Side-chain requirements of a nanobody against an Enterococcus PqqD family protein

The target is a PqqD family protein from Enterococcus, or possibly one domain of it: MRLNGELAYEKLGNDLYLSLNDEIYLLDNEVSIYIFELLKTNVALSHVKEKVLIRFADSGDYSNEEKEKYITEFISDLINNQILLQDQVNQ

The starting binder is a nanobody of 124 residues: DVQLVESGGGLVHPGGSLRLSCAASGRTFGIYRMGWFRQAPGKDREFVAAIKWSSGTTYYADSVQGRFTISRDNDKNSVYLQMNSLKPEDTAVYYCAAVLDDDDDRPVLRKFYWGRGTQVTVSS

The site has two parts. On the target's strands, L12, Y17 and I24 meet the binder's framework, while target L26 forms a backbone hydrogen bond with binder R110. The acidic target residues D15 and D28 pair with binder R33 and R110, respectively. On the helical side, CDR3 places R106 against target Y70 and E73, P107 among target V31, S32, I35, Y70 and F74, and L109 among target Y25, F74, D77, L78, N81 and I83.

Residues are numbered sequentially along each chain, not by an antibody scheme. All structures and binding outcomes are computed by a model, not measured. Each variant alters the working design, meaning the best binder so far, and is compared with it.

1. K52->Y in CDR2 and R110->Y in CDR3 together improve predicted binding. K52 has no stable partner, whereas Y52 hydrogen-bonds to target D15. Y110 gives up the salt bridge to target D28 but keeps the packing and backbone hydrogen bond with target L26. That salt bridge therefore seems dispensable, although the gain cannot be assigned to either tyrosine alone. Both are carried forward.

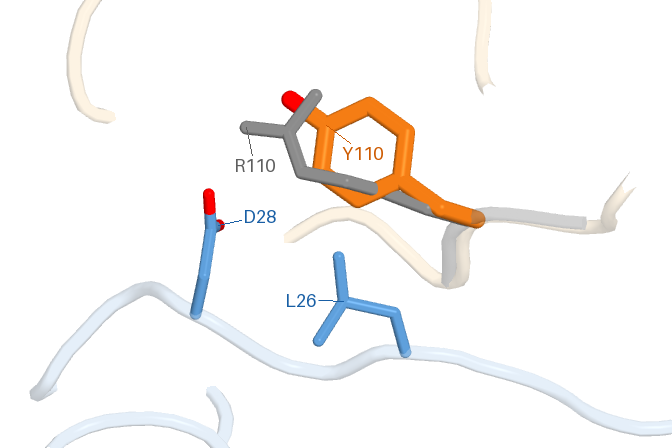
R110->Y beside target L26 and D28, with the old side chain in gray, the new one in orange and target residues in blue. Dashes in these pictures mark polar contacts in a single prediction; the discussion ignores those that don't recur across predictions.

2. With R106->P and V108->P in CDR3, predicted binding is greatly reduced. Position 106 loses its contact with target Y70, while position 108, which only grazes the target as valine, now lies against target Y70 and F74. Binder P107 also parts from target V31. Three consecutive prolines may restrict the loop to a shape that fits the helices poorly. Neither change is kept.

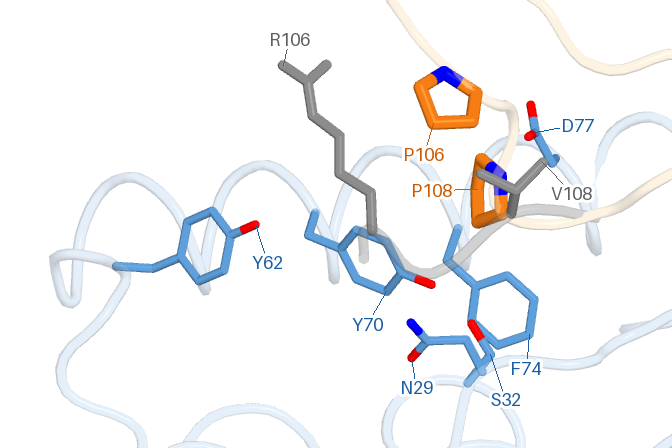
V108->P and R106->P with target N29, S32, Y62, Y70, F74 and D77.

3. P107->L makes the nanobody less likely to bind, by the model. The proline nestles among target V31, S32, Y70 and F74, of which leucine retains only V31 and F74, and binder L109 loses its own contact with target F74. The compact ring, which also restrains the backbone, probably suits this spot better than a larger, more mobile side chain. Proline stays.

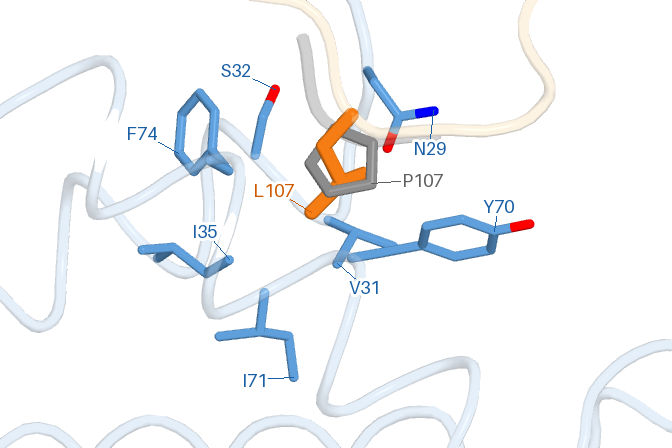
P107->L among target V31, S32, I35, Y70, F74 and their neighbours.

4. R106->P on its own sharply reduces predicted binding. Arginine rests against target Y70, but proline finds no lasting contact, and binder P107 and L109 separate from target V31 and F74, respectively. A new salt bridge between binder K111 and target E23 does not compensate. This change could by itself account for the result of variant 2, and it is discarded.

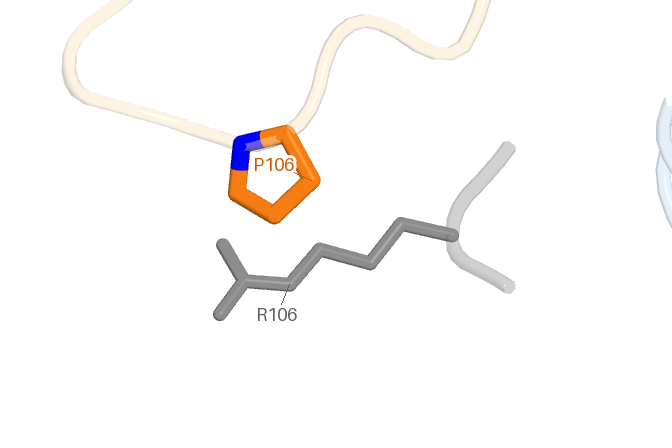
R106->P with the old binder laid onto the new pose and no target residue near enough to draw.

5. Combining R33->G in CDR1 with R106->S leaves the binder far less likely to bind, by the model. In the working design, R33 forms salt bridges with target D15 and D28 and touches target L26, while R106 meets target Y70. The variant cannot be placed reliably on the target, so its contacts are unknown. Shortening side chains at both parts of the site may remove too much support at once, and both arginines remain.

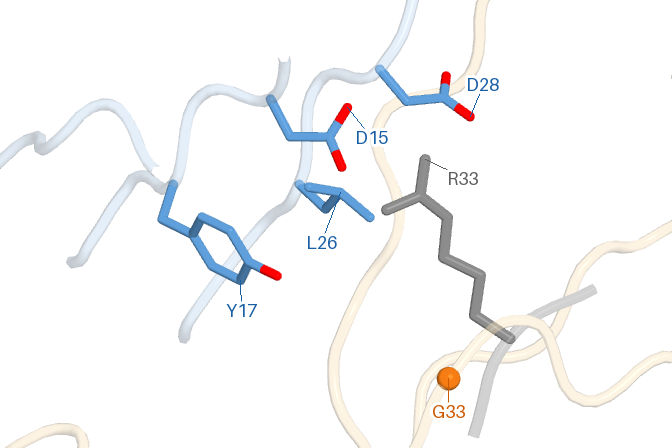
R33->G with target D15, Y17, L26 and D28.

6. F29->S in CDR1 and D103->N in CDR3 give improved predicted binding. Neither position holds a steady contact with the target before or after, so the contacts do not explain the result. Removing a negative charge might help against a site rich in acidic residues, but this is conjecture, and the two effects are not separated. Both changes enter the working design.

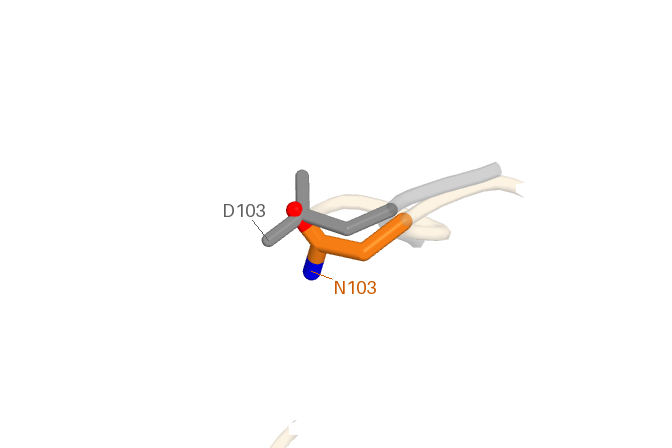
D103->N, with no target residue close enough to be shown.

7. When V108->P is made alone, predicted binding is strongly reduced. Valine only brushes target L26, L27, S32 and F74, whereas proline packs against target N29 and Y70. Its neighbours lose ground, however: binder R106 leaves target Y70, and binder P107 leaves target V31 and S32. A residue with little direct contact can thus matter, probably by allowing the backbone shape that positions the residues beside it. Valine is retained.

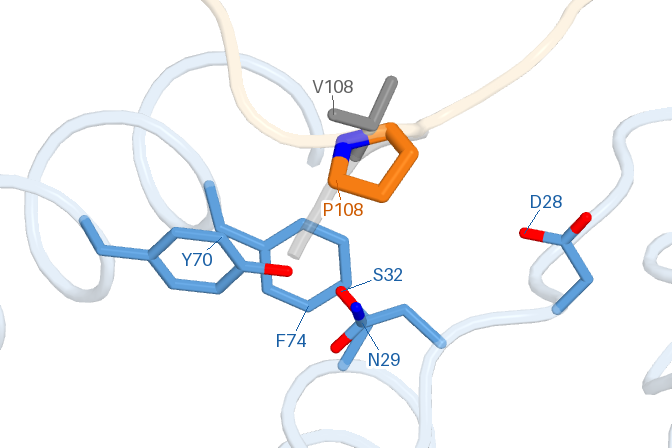
V108->P with target D28, N29, S32, Y70 and F74.

8. R33->L in CDR1 improves predicted binding. The arginine's salt bridges to target D15 and D28 disappear, and leucine makes only glancing contact with target L12 and L26. The adjacent binder residue Y32, however, switches its hydrogen bond from target D28 to D15 and gains packing against target D15 and L26. The benefit may be indirect, with leucine giving Y32 room to settle, even though binder F37 and F112 lose contact with target Y17. L33 is adopted.

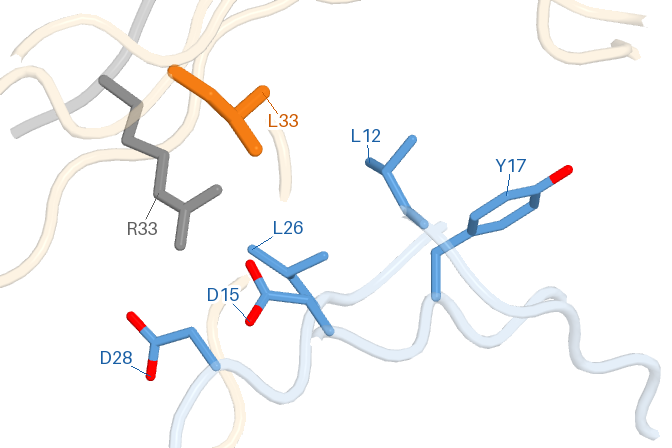
R33->L with target L12, D15, Y17, L26 and D28.

9. P107->H with F112->E, both in CDR3, brings a large reduction in predicted binding. Beforehand, P107 sits against the target's helices, and F112 covers target I24, Y25 and L26 while forming a backbone hydrogen bond with I24. The model finds no dependable arrangement for the variant. Glutamate is plausibly a poor match for that largely nonpolar strand, and histidine may be too bulky for the proline's place, but their shares are unknown. The pair is rejected.

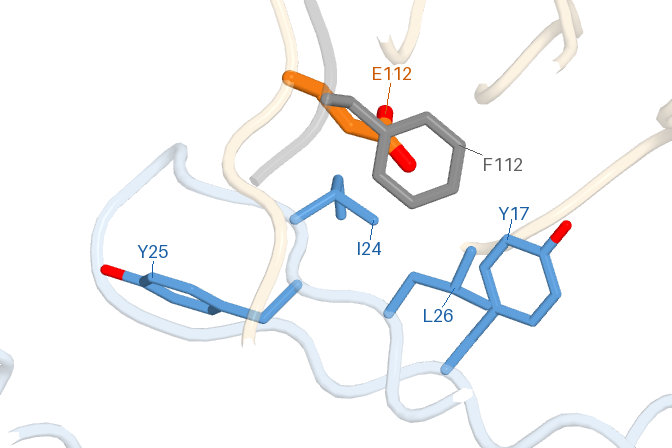
F112->E with target Y17, I24, Y25 and L26.

10. The variant carrying R106->H and P107->I is much less likely to bind, by the model. In the current working design, R106 touches target Y70 and forms a salt bridge with target E73. Histidine keeps the former contact and hydrogen-bonds to target Y62, but loses the salt bridge. Isoleucine keeps all the proline's partners and adds target N29 and I71. Broader contact evidently does not suffice, perhaps because the charge pair or the proline's rigidity matters more. Neither change is carried forward.

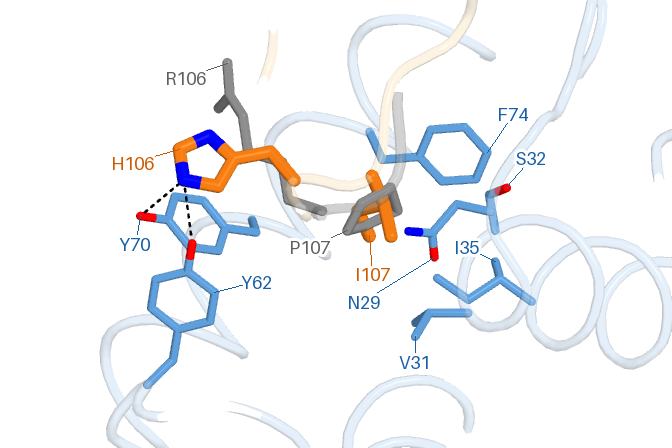
P107->I and R106->H with target N29, V31, S32, I35, Y62, Y70 and F74.

11. Y52->F and R106->N together reduce predicted binding greatly. Y52 hydrogen-bonds to target D15 and to the backbone of target L12, whereas phenylalanine, lacking the hydroxyl, merely rests against D15. N106 exchanges the arginine's partners, target Y70 and E73, for packing and a hydrogen bond with target D77. Either set of losses could contribute, so the value of the hydroxyl is suggested but not isolated. The working design stands.

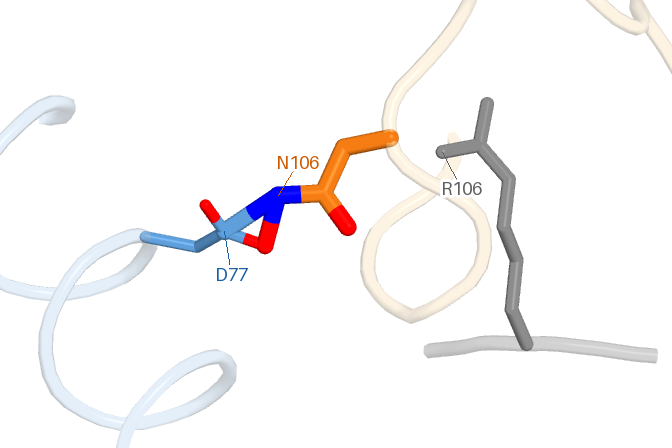
R106->N with target D77, the old binder being laid onto the new pose.

12. D104->F in CDR3 leaves predicted binding essentially unchanged. The aspartate only skims target Y62. With phenylalanine, a backbone hydrogen bond to target N29 appears, while binder Y110 loses its packing against target L26. These small shifts may cancel, and the aromatic ring appears to find no surface to cover. D104 is kept.

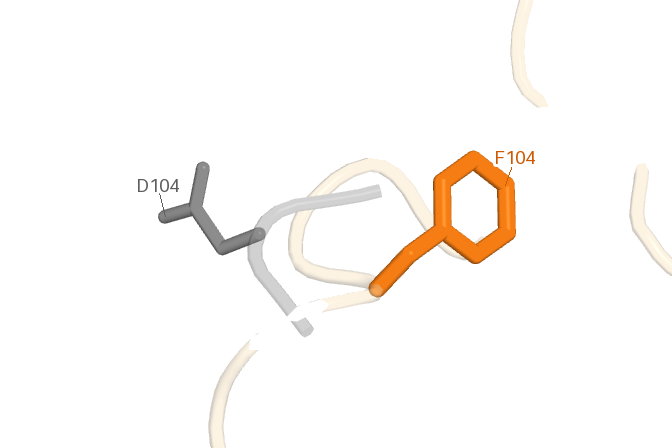
D104->F with the old binder laid onto the new pose and no target residue within drawing range.

13. After Y52->R and P107->L, predicted binding is much reduced. R52 forms salt bridges with target D15 and D28 but abandons target L12, and binder Y32 loses its hold on target D15 and L26. L107 gains target I71 and loses target S32. Since P107->L is already unfavorable in variant 3, the arginine's own effect is uncertain, but its salt bridges do not rescue the pair. Both changes are dropped.

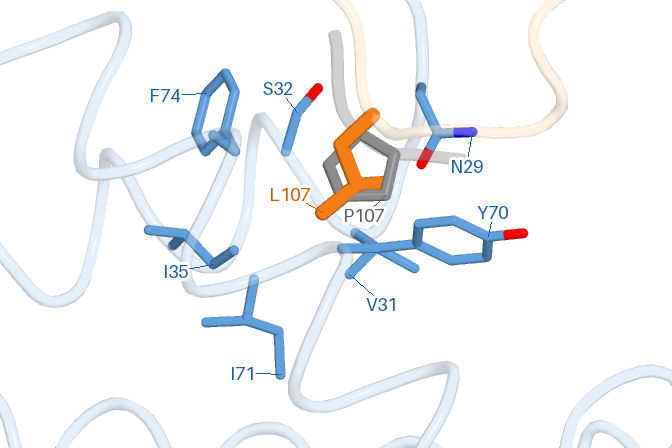
P107->L with target N29, V31, S32, I35, Y70, I71 and F74.

14. Y59->R in CDR2 reduces predicted binding. Tyrosine lies over target L12 and G13, whereas arginine turns to form a salt bridge with target D15. Binder Y32 again loses target D15 and L26, and both it and binder Y52 gain hydrogen bonds to target D28. As variant 8 suggests, an arginine at target D15 may displace a more useful tyrosine contact, and here it also costs nonpolar packing. Y59 stays.

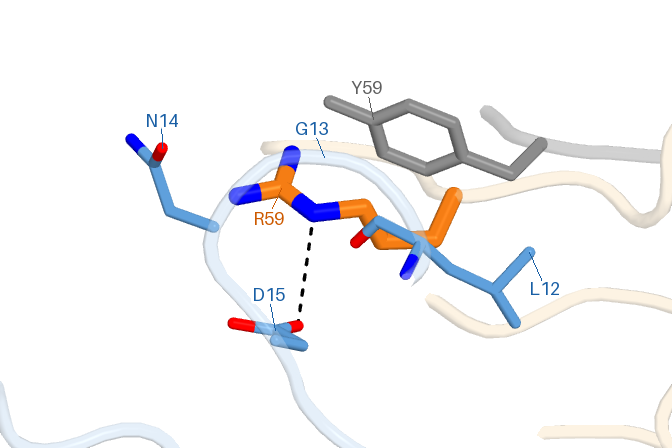
Y59->R with target L12, G13, N14 and D15.

15. With D101->W and K111->M in CDR3, the model rates the nanobody less likely to bind. Tryptophan removes a negative charge close to target D28 but finds no stable partner. Methionine packs against target Y25, which lysine scarcely reaches. Both shifts look harmless or helpful, so the contacts leave this outcome unexplained. Neither change is retained.

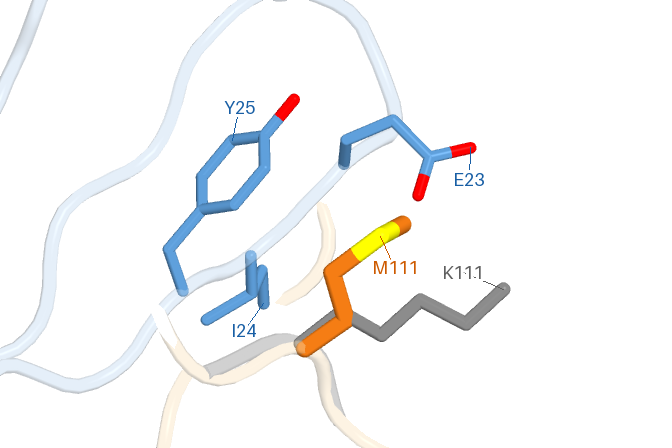
K111->M with target E23, I24 and Y25.

16. Pairing Y32->H in CDR1 with R106->P results in reduced predicted binding. Histidine hydrogen-bonds to target D28 in place of the tyrosine's bond to target D15 and its packing across target D15, L26 and D28. Proline touches target N29 instead of Y70 and E73. The direction agrees with variant 4, but the working design has changed since then, so the smaller loss does not show that histidine helps. The variant is set aside.

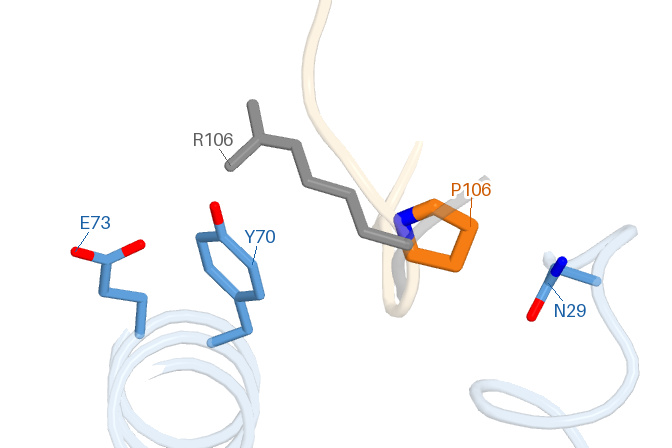
R106->P with target N29, Y70 and E73.

17. L33->V reduces predicted binding. Leucine lightly touches target L12 and L26, and valine is just as loosely engaged with target Y17 and L26. Elsewhere, binder Y52 trades its hydrogen bond to the backbone of target L12 for one to target Y17, binder F47 loses target Y17, and binder F112 shifts from target L26 to Y17. The shorter, beta-branched side chain may support the surrounding residues less well. Leucine is kept.

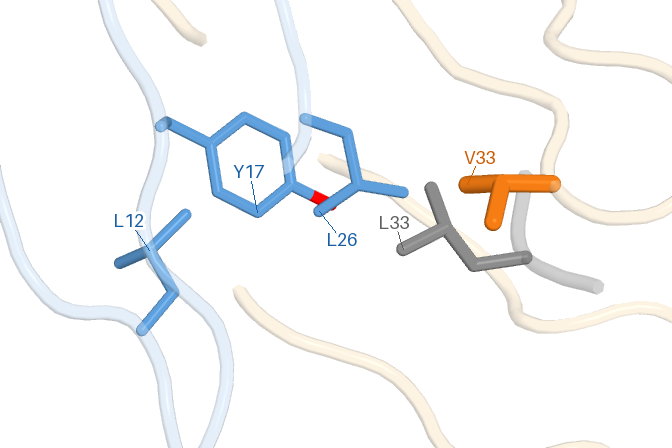
L33->V with target L12, Y17 and L26.

The best design overall is variant 8, which carries F29->S, R33->L, K52->Y, D103->N and R110->Y. Its predicted binding is greatly improved over the starting nanobody, and its interface is modelled with confidence.

Its sequence is: DVQLVESGGGLVHPGGSLRLSCAASGRTSGIYLMGWFRQAPGKDREFVAAIYWSSGTTYYADSVQGRFTISRDNDKNSVYLQMNSLKPEDTAVYYCAAVLDDNDDRPVLYKFYWGRGTQVTVSS

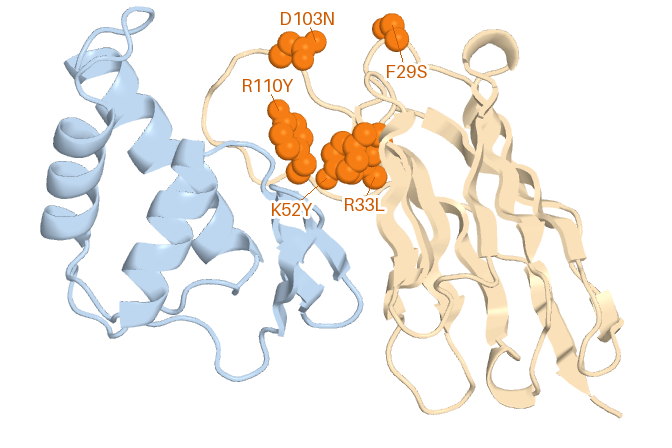
The whole final complex, with the target in pale blue, the binder in pale orange and the side chains that differ from the start as orange spheres.

Against the target's helices, the predictions favor a CDR3 with arginine at 106 for target Y70 and E73, a compact proline at 107, and valine rather than proline at 108. Every variant that alters these positions has reduced predicted binding, although many carry a second change. Binder L109 supplies a nonpolar side chain among target Y25, F74, L78 and I83, but is never varied.

Along the target's strands, the modelled interface rests on backbone hydrogen bonds from binder Y110 and F112 to target L26 and I24, with framework residues F37, R45, F47 and W114 covering target I24, L12 and Y17. Around target L12 and D15, the predictions favor tyrosines at binder positions 32, 52 and 59, which together offer packing and hydrogen bonds, and leucine over arginine or valine at 33. They argue against additional prolines beside binder P107, against arginines that reach target D15 at the expense of the tyrosines and, less certainly, against an acidic residue at binder position 112.